Side-chain choices in a nanobody against a DUF1064 protein

The starting design is a 120-residue nanobody (VHH) modelled against a bacterial DUF1064 domain-containing protein. It has no reliable placement on the target, so there are no contacts to describe at the outset. All structures and outcomes here are computed predictions, and none comes from an assay.

Target sequence: MRKRQKGTSKYGNKKTGGYDSRKEAKRAGELKMMMRAGLISNLREQVKYELIPAQYDMVGGKKKCIERSCSYIADFVYTDKYGNTIVEDTKGFRTEAYRIKKKLMLHIHGIKIREI

Starting nanobody: QGQLVESGGGLVQPGGSLRLSCADAGDVYALNNAAWYRQAPGKERELVARIDGARITNYADFVKGRFTISRDNAKSTLYLQMNSLKPEDTAMYYCAKLAVVYGDGTVAYWGQGTRVTVSA

Predicted starting complex, target first:
Amino acid sequence: MRKRQKGTSKYGNKKTGGYDSRKEAKRAGELKMMMRAGLISNLREQVKYELIPAQYDMVGGKKKCIERSCSYIADFVYTDKYGNTIVEDTKGFRTEAYRIKKKLMLHIHGIKIREI
Amino acid sequence: QGQLVESGGGLVQPGGSLRLSCADAGDVYALNNAAWYRQAPGKERELVARIDGARITNYADFVKGRFTISRDNAKSTLYLQMNSLKPEDTAMYYCAKLAVVYGDGTVAYWGQGTRVTVSA
Repeated sequence: MRKRQKGTSKYGNKKTGGYDSRKEAKRAGELKMMMRAGLISNLREQVKYELIPAQYDMVGGKKKCIERSCSYIADFVYTDKYGNTIVEDTKGFRTEAYRIKKKLMLHIHGIKIREI
Repeated sequence: QGQLVESGGGLVQPGGSLRLSCADAGDVYALNNAAWYRQAPGKERELVARIDGARITNYADFVKGRFTISRDNAKSTLYLQMNSLKPEDTAMYYCAKLAVVYGDGTVAYWGQGTRVTVSA
């Protein structure tokens, strides 16, 4: 499976933003309308969930970072009318890294990503 | 399967403060997506506050400005700081681990509860 381009994930061939960027923009508009109508609240975009913290070891008596942290960046997070936190991912590409992060989101945070 | 244990409840005068604590020694991840609920006599259990792994919080409308949910990652402990308490805050307060197994914010399990009584 092909890896997403840096910046924004798309397909298309396009060019820069491509397909995923348009889908994300459309969903953002929908969610903002829903929030205005009182159907959801607390809408946030590009929310970082830490999966594995940075890892350190003592090297020569000093603390050194051995591995950087691993995180999942959610496209949208909001509260539904029942008080539940909803995490949405609008990217069309399914990479192996994403599949692993989805599993970690459920295991570590108890959050099942809603794929749009 | 974890075991949530709440503490910090008690009797307090109106306008007073309490800090509730919740811990789960058997599940280091239990409080990464967690909430406080309360149940007053004769009423349904209701959400008070929640916090997730990105530290996004949500508060019930009746609570905003008076209570603060927080988490100490080093101690794996969830807190609810309750200020400006009112008699209508009298209830049993429960810590809850949240799980989203079927796409809903479902409570995976509850603590035993700690009682808060606000009276003159």

Numbering runs sequentially along each chain and follows no antibody scheme. Each candidate is made from the best design so far, the working design, and compared with it. Mutations are always in the nanobody, whose binding loops are CDR1, CDR2 and CDR3.

The Asp52→Glu change in CDR2 is predicted to hurt binding. It keeps the negative charge and moves it one carbon farther from the backbone. Neither version has a dependable pose, so contacts cannot explain the drop.

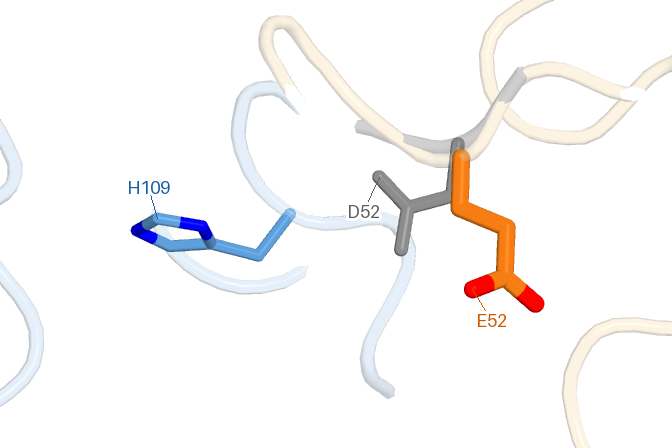
Asp52→Glu near target His109, with the old binder laid onto the new pose, the old side chain gray, the new one orange and target residues blue. These views use one predicted model apiece and draw its polar contacts as dashes; a bond that most other predictions lack is treated as absent in the text.

Asn32→Glu in CDR1 comes out as a computed loss for complex formation. A neutral amide becomes a longer, charged side chain, and the nanobody still has no settled position.

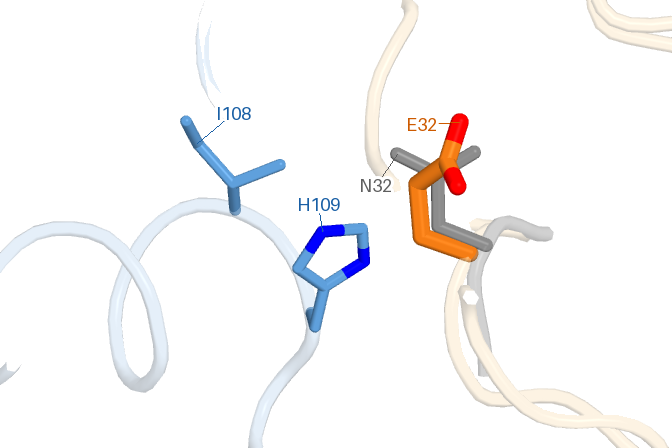
Asn32→Glu beside target Ile108 and His109.

Honestly, the Asn32→Asp mutant also looks like a step backward in predicted binding. Aspartate is nearly the same shape as asparagine, but it is charged and cannot donate a side-chain hydrogen bond. The two acids together suggest a problem with chemistry more than length, though there is no trustworthy pose to check.

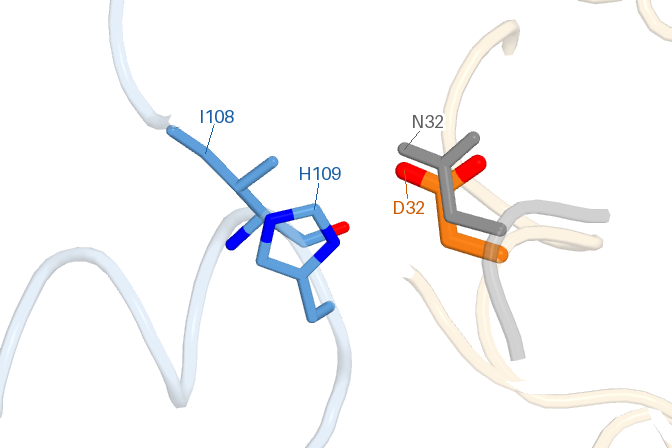
Asn32→Asp beside target Ile108 and His109.

The verdict on Asn58→Gln in CDR2 is reduced predicted binding. The amide gains one carbon of reach, but placement remains too uncertain to say why that matters. The starting sequence is still the working design.

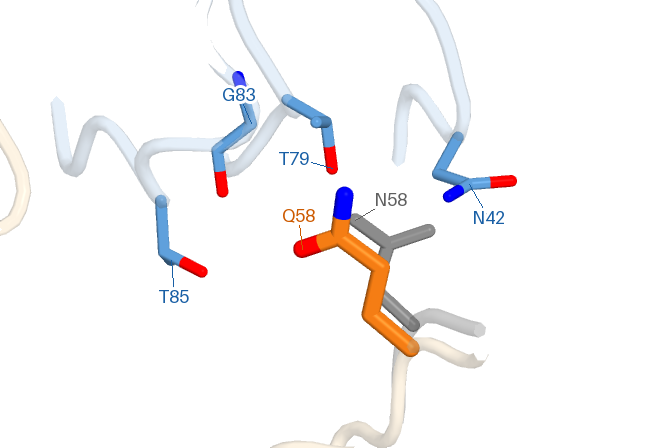
Asn58→Gln with target Asn42, Thr79, Gly83 and Thr85.

The next candidate combines Asn32→Trp in CDR1, Asp52→Ile in CDR2, and Val100→Ser and Gly105→Asn in CDR3. Against the working design, it likely loses on modelled binding. The first two mutations add hydrophobic surface and the other two add polar groups. No clear pose emerges, and the loss cannot be assigned to any one of them.

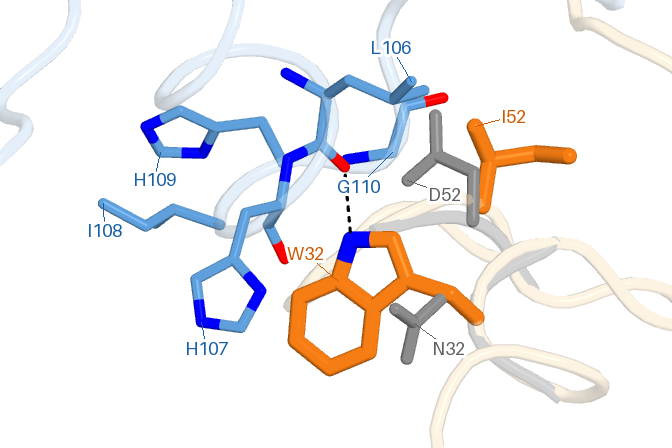
Asn32→Trp and Asp52→Ile near target Leu106 through Gly110, with the old binder laid onto the new pose.

The Asn58→Tyr variant is predicted to bind the target better. There is now a credible pose, in which the new CDR2 tyrosine rests against target Thr79 and Gly83. Glycine leaves its backbone accessible, so this patch plausibly offers a broad aromatic ring somewhere to lie. Tyr58 goes into the working design.

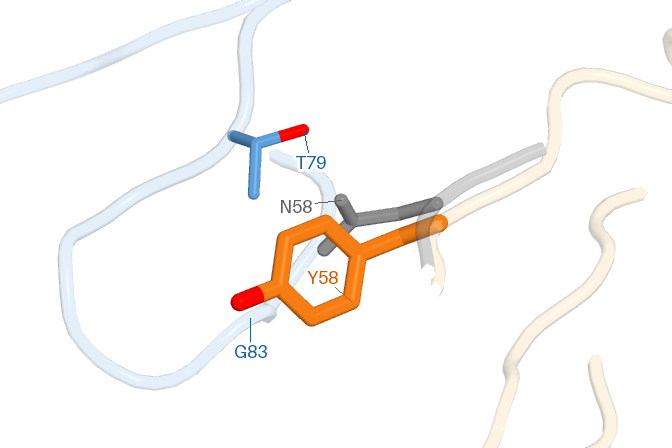
Asn58→Tyr with target Thr79 and Gly83.

The Gly105→Thr change in CDR3 helps computed binding. The glycine only grazes target Asn84, whereas Thr105 makes a backbone hydrogen bond to it and also bonds to the backbone of target Thr85. Threonine is less flexible than glycine and may steady the loop along this target strand.

Other contacts shift too. Binder Asn32 now packs against target His109, and binder Val100 trades its packing on target Lys112 for a bond between their backbones. Binder Asn33 loses its bond to target Gly110, and binder Arg50 stops packing against target Gly83. Thr105 is carried forward.

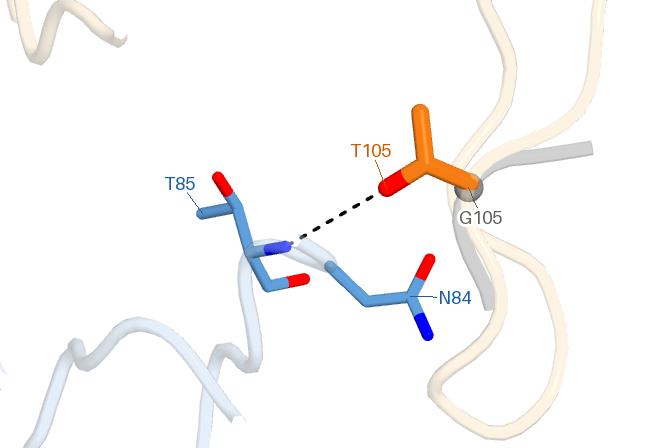
Gly105→Thr with target Asn84 and Thr85.

Next door in CDR3, Asp104→Thr brings a predicted gain in complex formation. Both residues merely brush target Asn84, so the contacts do not explain it. Removing a charge or changing the loop's preferred shape could contribute. Thr104 is kept.

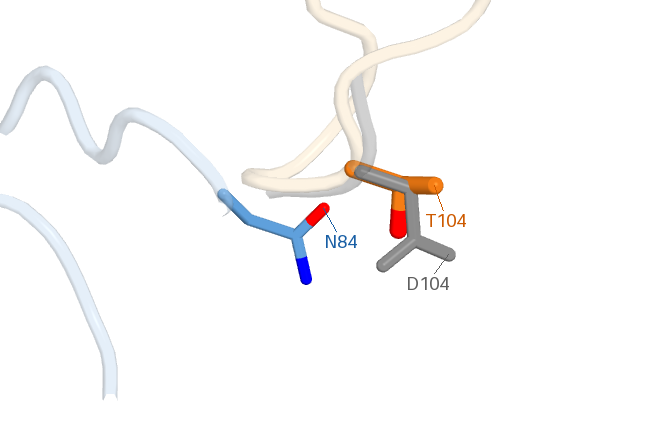
Asp104→Thr beside target Asn84.

The Val100→Asn mutant, also in CDR3, looks like an improvement in modelled binding. Both residues pair their backbone with those of target Gly110 and Lys112 and lean on target Ile111. Valine's packing against target Thr85 disappears, as does that of binder Tyr102 against target Lys112. No new contact accounts for the gain, although an amide may suit the nearby polar backbone better. Asn100 joins the working design.

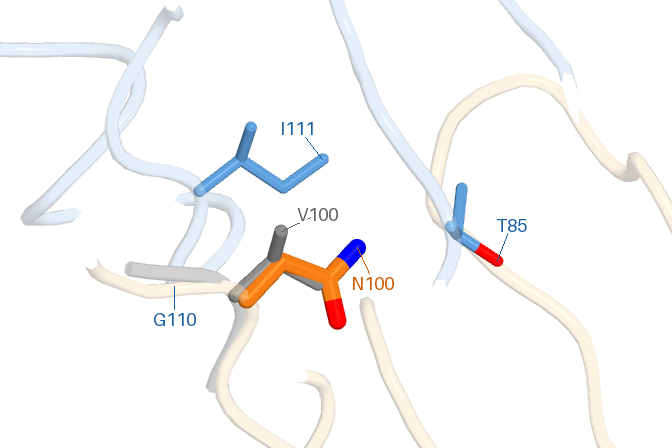
Val100→Asn with target Thr85, Gly110 and Ile111.

For Arg50→Asp in CDR2, the computed verdict is reduced binding. Arginine hydrogen bonds to target Thr85 and the backbone of target Gly83, while aspartate keeps no stable contact, probably because it is too short and has no side-chain donor. Binder Thr105 also loses its bond to target Thr85 and its packing on target Asn84. New bonds from binder Asn100 to target Thr85 and from binder Tyr102 to target Lys112 apparently do not compensate, and Arg50 stays.

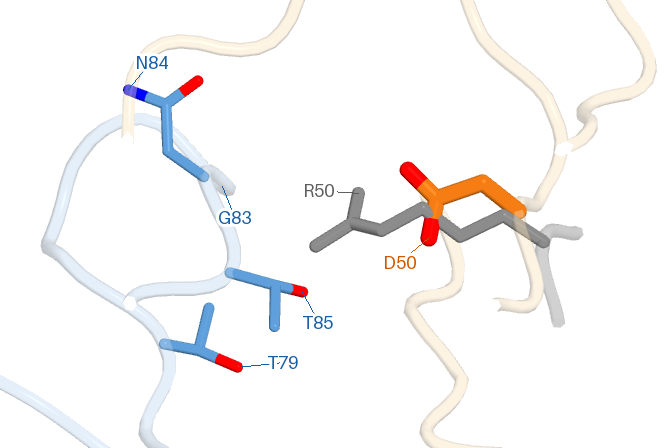
Arg50→Asp with target Thr79, Gly83, Asn84 and Thr85.

Now take Asn32→Phe in CDR1, Ala54→Phe in CDR2, and Ala99→Leu and Gly103→His in CDR3. Against the working design, this candidate loses heavily on predicted binding. Beforehand, binder Asn32 bonds to the backbone of target Ile108 and packs against target His109, while binder Ala54 sits on target Tyr49. Binder Ala99 skims target Gly110, and the backbone of binder Gly103 bonds to target Asn84. Afterward, the nanobody cannot be placed reliably. All four side chains grow, so crowding is a reasonable guess, but no single culprit is isolated.

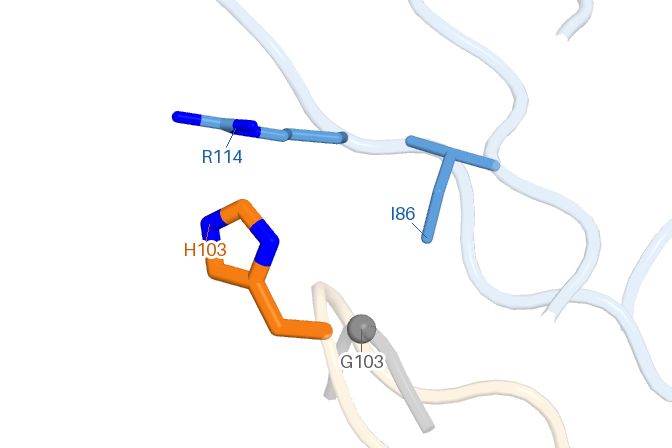
Gly103→His with target Ile86 and Arg114.

The variant with Arg50→Lys and Tyr58→Asn in CDR2, plus Ala99→Val and Thr105→Ser in CDR3, is expected to bind better. Lys50 keeps the positive charge and the bond to target Gly83 but gives up the one to target Thr85. Binder Tyr58 has no consistent contact by this stage, and the restored Asn58 hydrogen bonds to target Thr79 and Thr85. Val99 lightly touches target Leu106 and Gly110. Ser105 loses threonine's bonds and only brushes target Asn84.

Elsewhere, binder Asn33, Asn100 and Tyr102 gain bonds to the target backbone at Gly110, Thr85 and Lys112, respectively. That wider network may outweigh the losses, though the credit belongs to the set, and this does not show that asparagine alone beats tyrosine at binder position 58. All four mutations are carried forward.

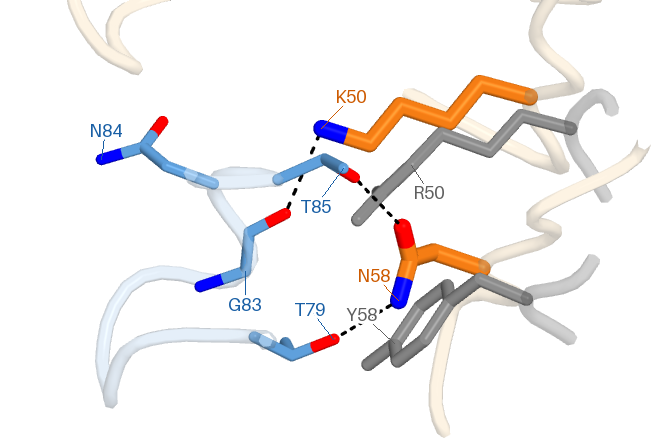
Arg50→Lys and Tyr58→Asn with target Thr79, Gly83, Asn84 and Thr85.

The Asn100→Val change in CDR3 is predicted to hurt binding badly. Valine preserves the backbone pairing with target Gly110 and Lys112 and the packing on target Ile111, but the bond to the backbone of target Thr85 is gone. Binder Asn33 also lets go of target Gly110, and binder Tyr102 of target Ile113, while binder Ser105 gains a bond to target Asn84. Asparagine has now beaten valine in two backgrounds, and in this one its amide seems to help hold the surrounding contacts together.

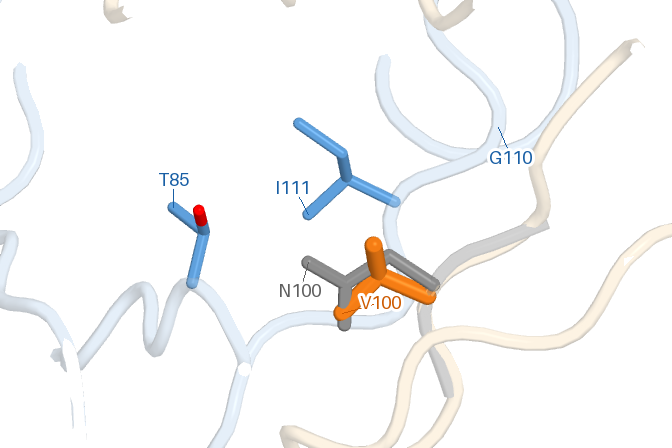
Asn100→Val with target Thr85, Gly110 and Ile111.

Gly53→Tyr in CDR2 means a large computed loss for complex formation. The glycine just touches target Tyr49 and His109, and with tyrosine there is no convincing pose. Light contact need not mean spare room: the gap may be too narrow for a ring, or the loop may need backbone angles that favor glycine.

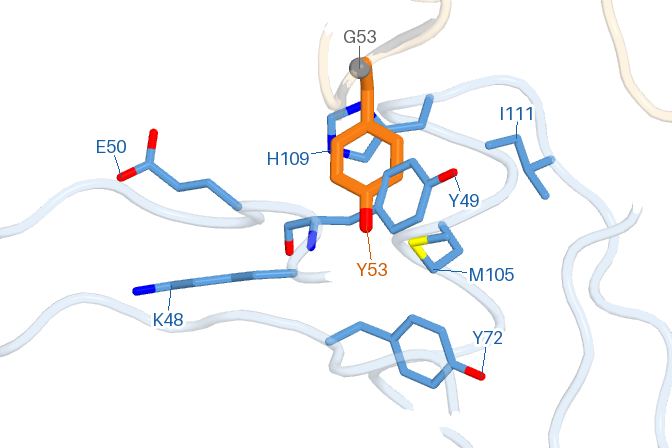
Gly53→Tyr laid onto the earlier design's pose, among target residues including Tyr49, Met105 and His109.

Another candidate carries Asn32→Leu in CDR1, Asn58→Glu in CDR2, and Val99→Leu and Asn100→Ser in CDR3. Honestly, it looks like a big step backward in predicted binding. Leu32 loses the bond to target Ile108 and only skims that residue and target His109. Glu58 bonds to and packs against target Thr79 but misses target Thr85. Ser100 keeps the backbone pairing yet also loses target Thr85, while Leu99 packs more closely on target Gly110. Each replaced asparagine gives up a hydrogen bond, which plausibly explains the result, although their separate costs are unknown.

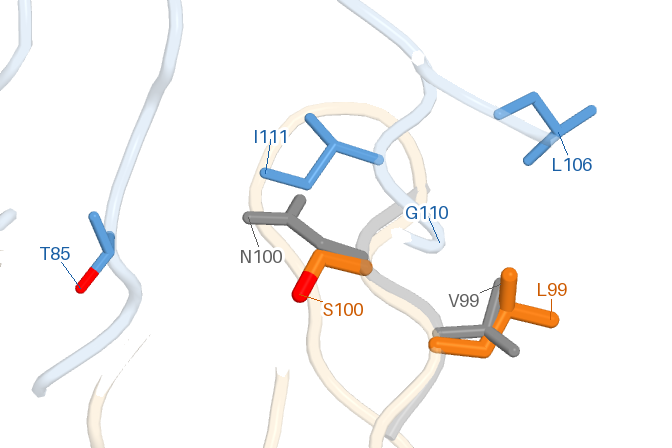
Asn100→Ser and Val99→Leu with target Thr85, Leu106, Gly110 and Ile111.

The verdict on Asp52→Val in CDR2 is sharply reduced modelled binding. Aspartate both hydrogen bonds to and packs against target Tyr49. Valine's side chain cannot make that bond, and the pose becomes uncertain. Given the earlier loss with glutamate, this position seems to need a short reach as well as a polar group.

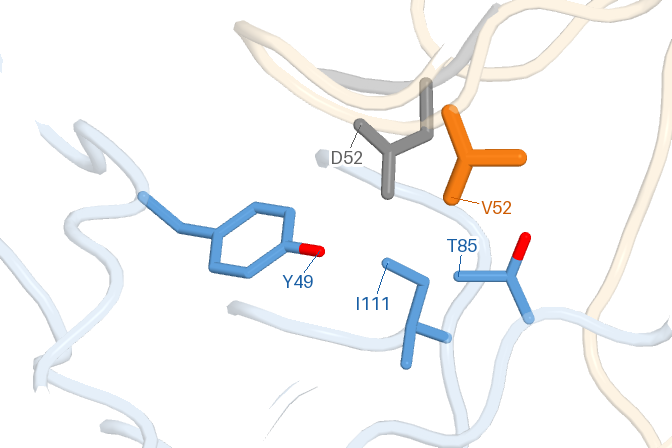
Asp52→Val laid onto the earlier design's pose, with target Tyr49, Thr85 and Ile111.

Against the working design, Gly53→Gln in CDR2 is predicted to lose on binding by a wide margin. Glycine's glancing contacts with target Tyr49 and His109 give way to an unresolved placement. A flexible polar side chain thus fares poorly just as an aromatic one does, which supports a need for glycine's small size or backbone freedom.

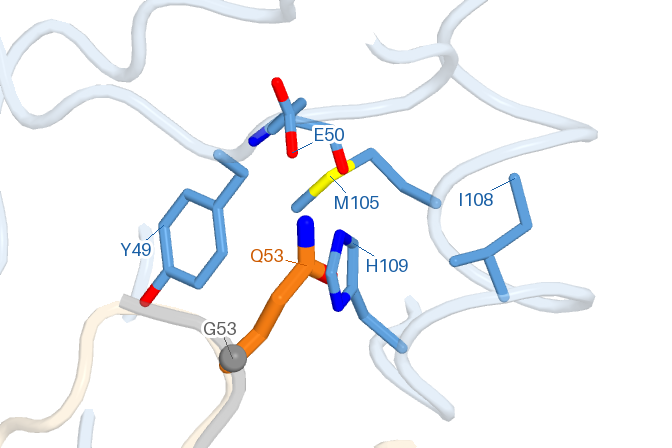
Gly53→Gln laid onto the earlier design's pose, with target Tyr49, Glu50, Met105, Ile108 and His109.

The Ala54→Val variant, again in CDR2, is computed to bind far worse. Valine keeps alanine's contact with target Tyr49 and adds one with target Val47. However, binder Asp52 loses both its bond and its packing with target Tyr49, and binder Asn58 loses its bond to target Thr79. The extra bulk probably shifts the loop, so a local gain in packing costs the neighbors their contacts.

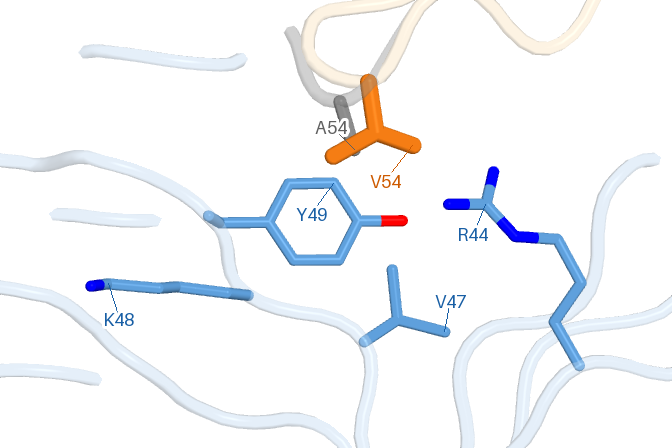
Ala54→Val with target Arg44, Val47, Lys48 and Tyr49.

The Asn32→Pro change in CDR1 hurts predicted binding. Proline still rests against target His109, but it has no hydrogen bond donor, and the bond to the backbone of target Ile108 disappears. A missing side-chain donor would also fit the earlier losses with aspartate and glutamate.

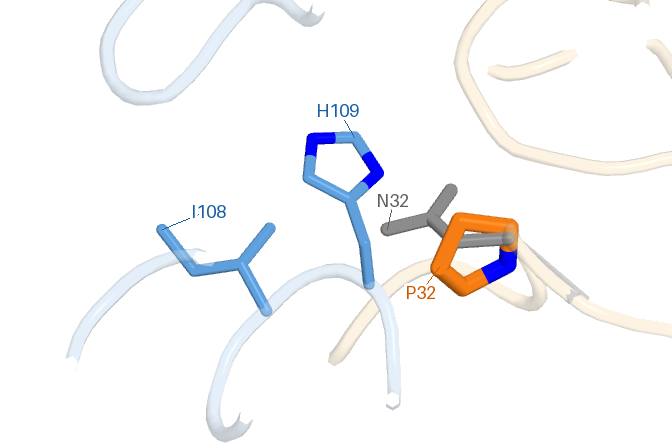
Asn32→Pro beside target Ile108 and His109.

The best design overall is the candidate that combines Arg50→Lys, Tyr58→Asn, Ala99→Val and Thr105→Ser with the Asn100 and Thr104 already in place. Relative to the start, it carries Arg50→Lys, Ala99→Val, Val100→Asn, Asp104→Thr and Gly105→Ser. Its predicted binding is far better than the start's, and its interface is modelled with confidence.

Final nanobody: QGQLVESGGGLVQPGGSLRLSCADAGDVYALNNAAWYRQAPGKERELVAKIDGARITNYADFVKGRFTISRDNAKSTLYLQMNSLKPEDTAMYYCAKLVNVYGTSTVAYWGQGTRVTVSA

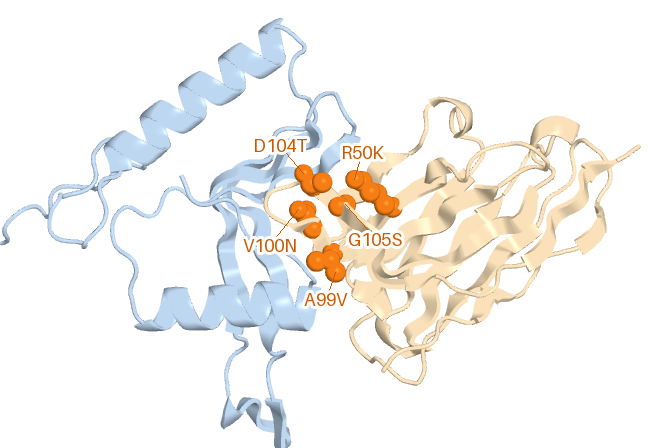
The whole final complex, with the target pale blue, the binder pale orange and side chains that differ from the start as orange spheres.

For this target, the predictions favor a binder that hydrogen bonds to exposed backbone and packs closely around those bonds. In CDR3, Asn100 and Tyr102 pair with the target loop running from Gly110 to Arg114. Asparagine is preferred over valine at binder position 100, where it also reaches target Thr85. Threonine is preferred over aspartate at binder position 104, for reasons the contacts leave open.

In CDR1, the favored design uses small amides, Asn32 and Asn33, against the target backbone from Ile108 to Gly110. In CDR2, the predictions favor a long, positively charged donor at position 50 for target Gly83, and the compact run of Asp52, Gly53 and Ala54 against target Tyr49. Binder Asn58 bridges target Thr79 and Thr85, though the best choice there may depend on its neighbors. Binder Tyr29 packs against target His107 and Ile108, and binder Ile56 against target Arg44 and Val77, but alternatives at those two positions are untested.

The predictions argue against acids or proline at binder position 32, aspartate at 50, a longer or nonpolar residue at 52, and added bulk at 53 or 54. Above all, they disfavor extra packing that comes at the expense of the surrounding hydrogen bonds.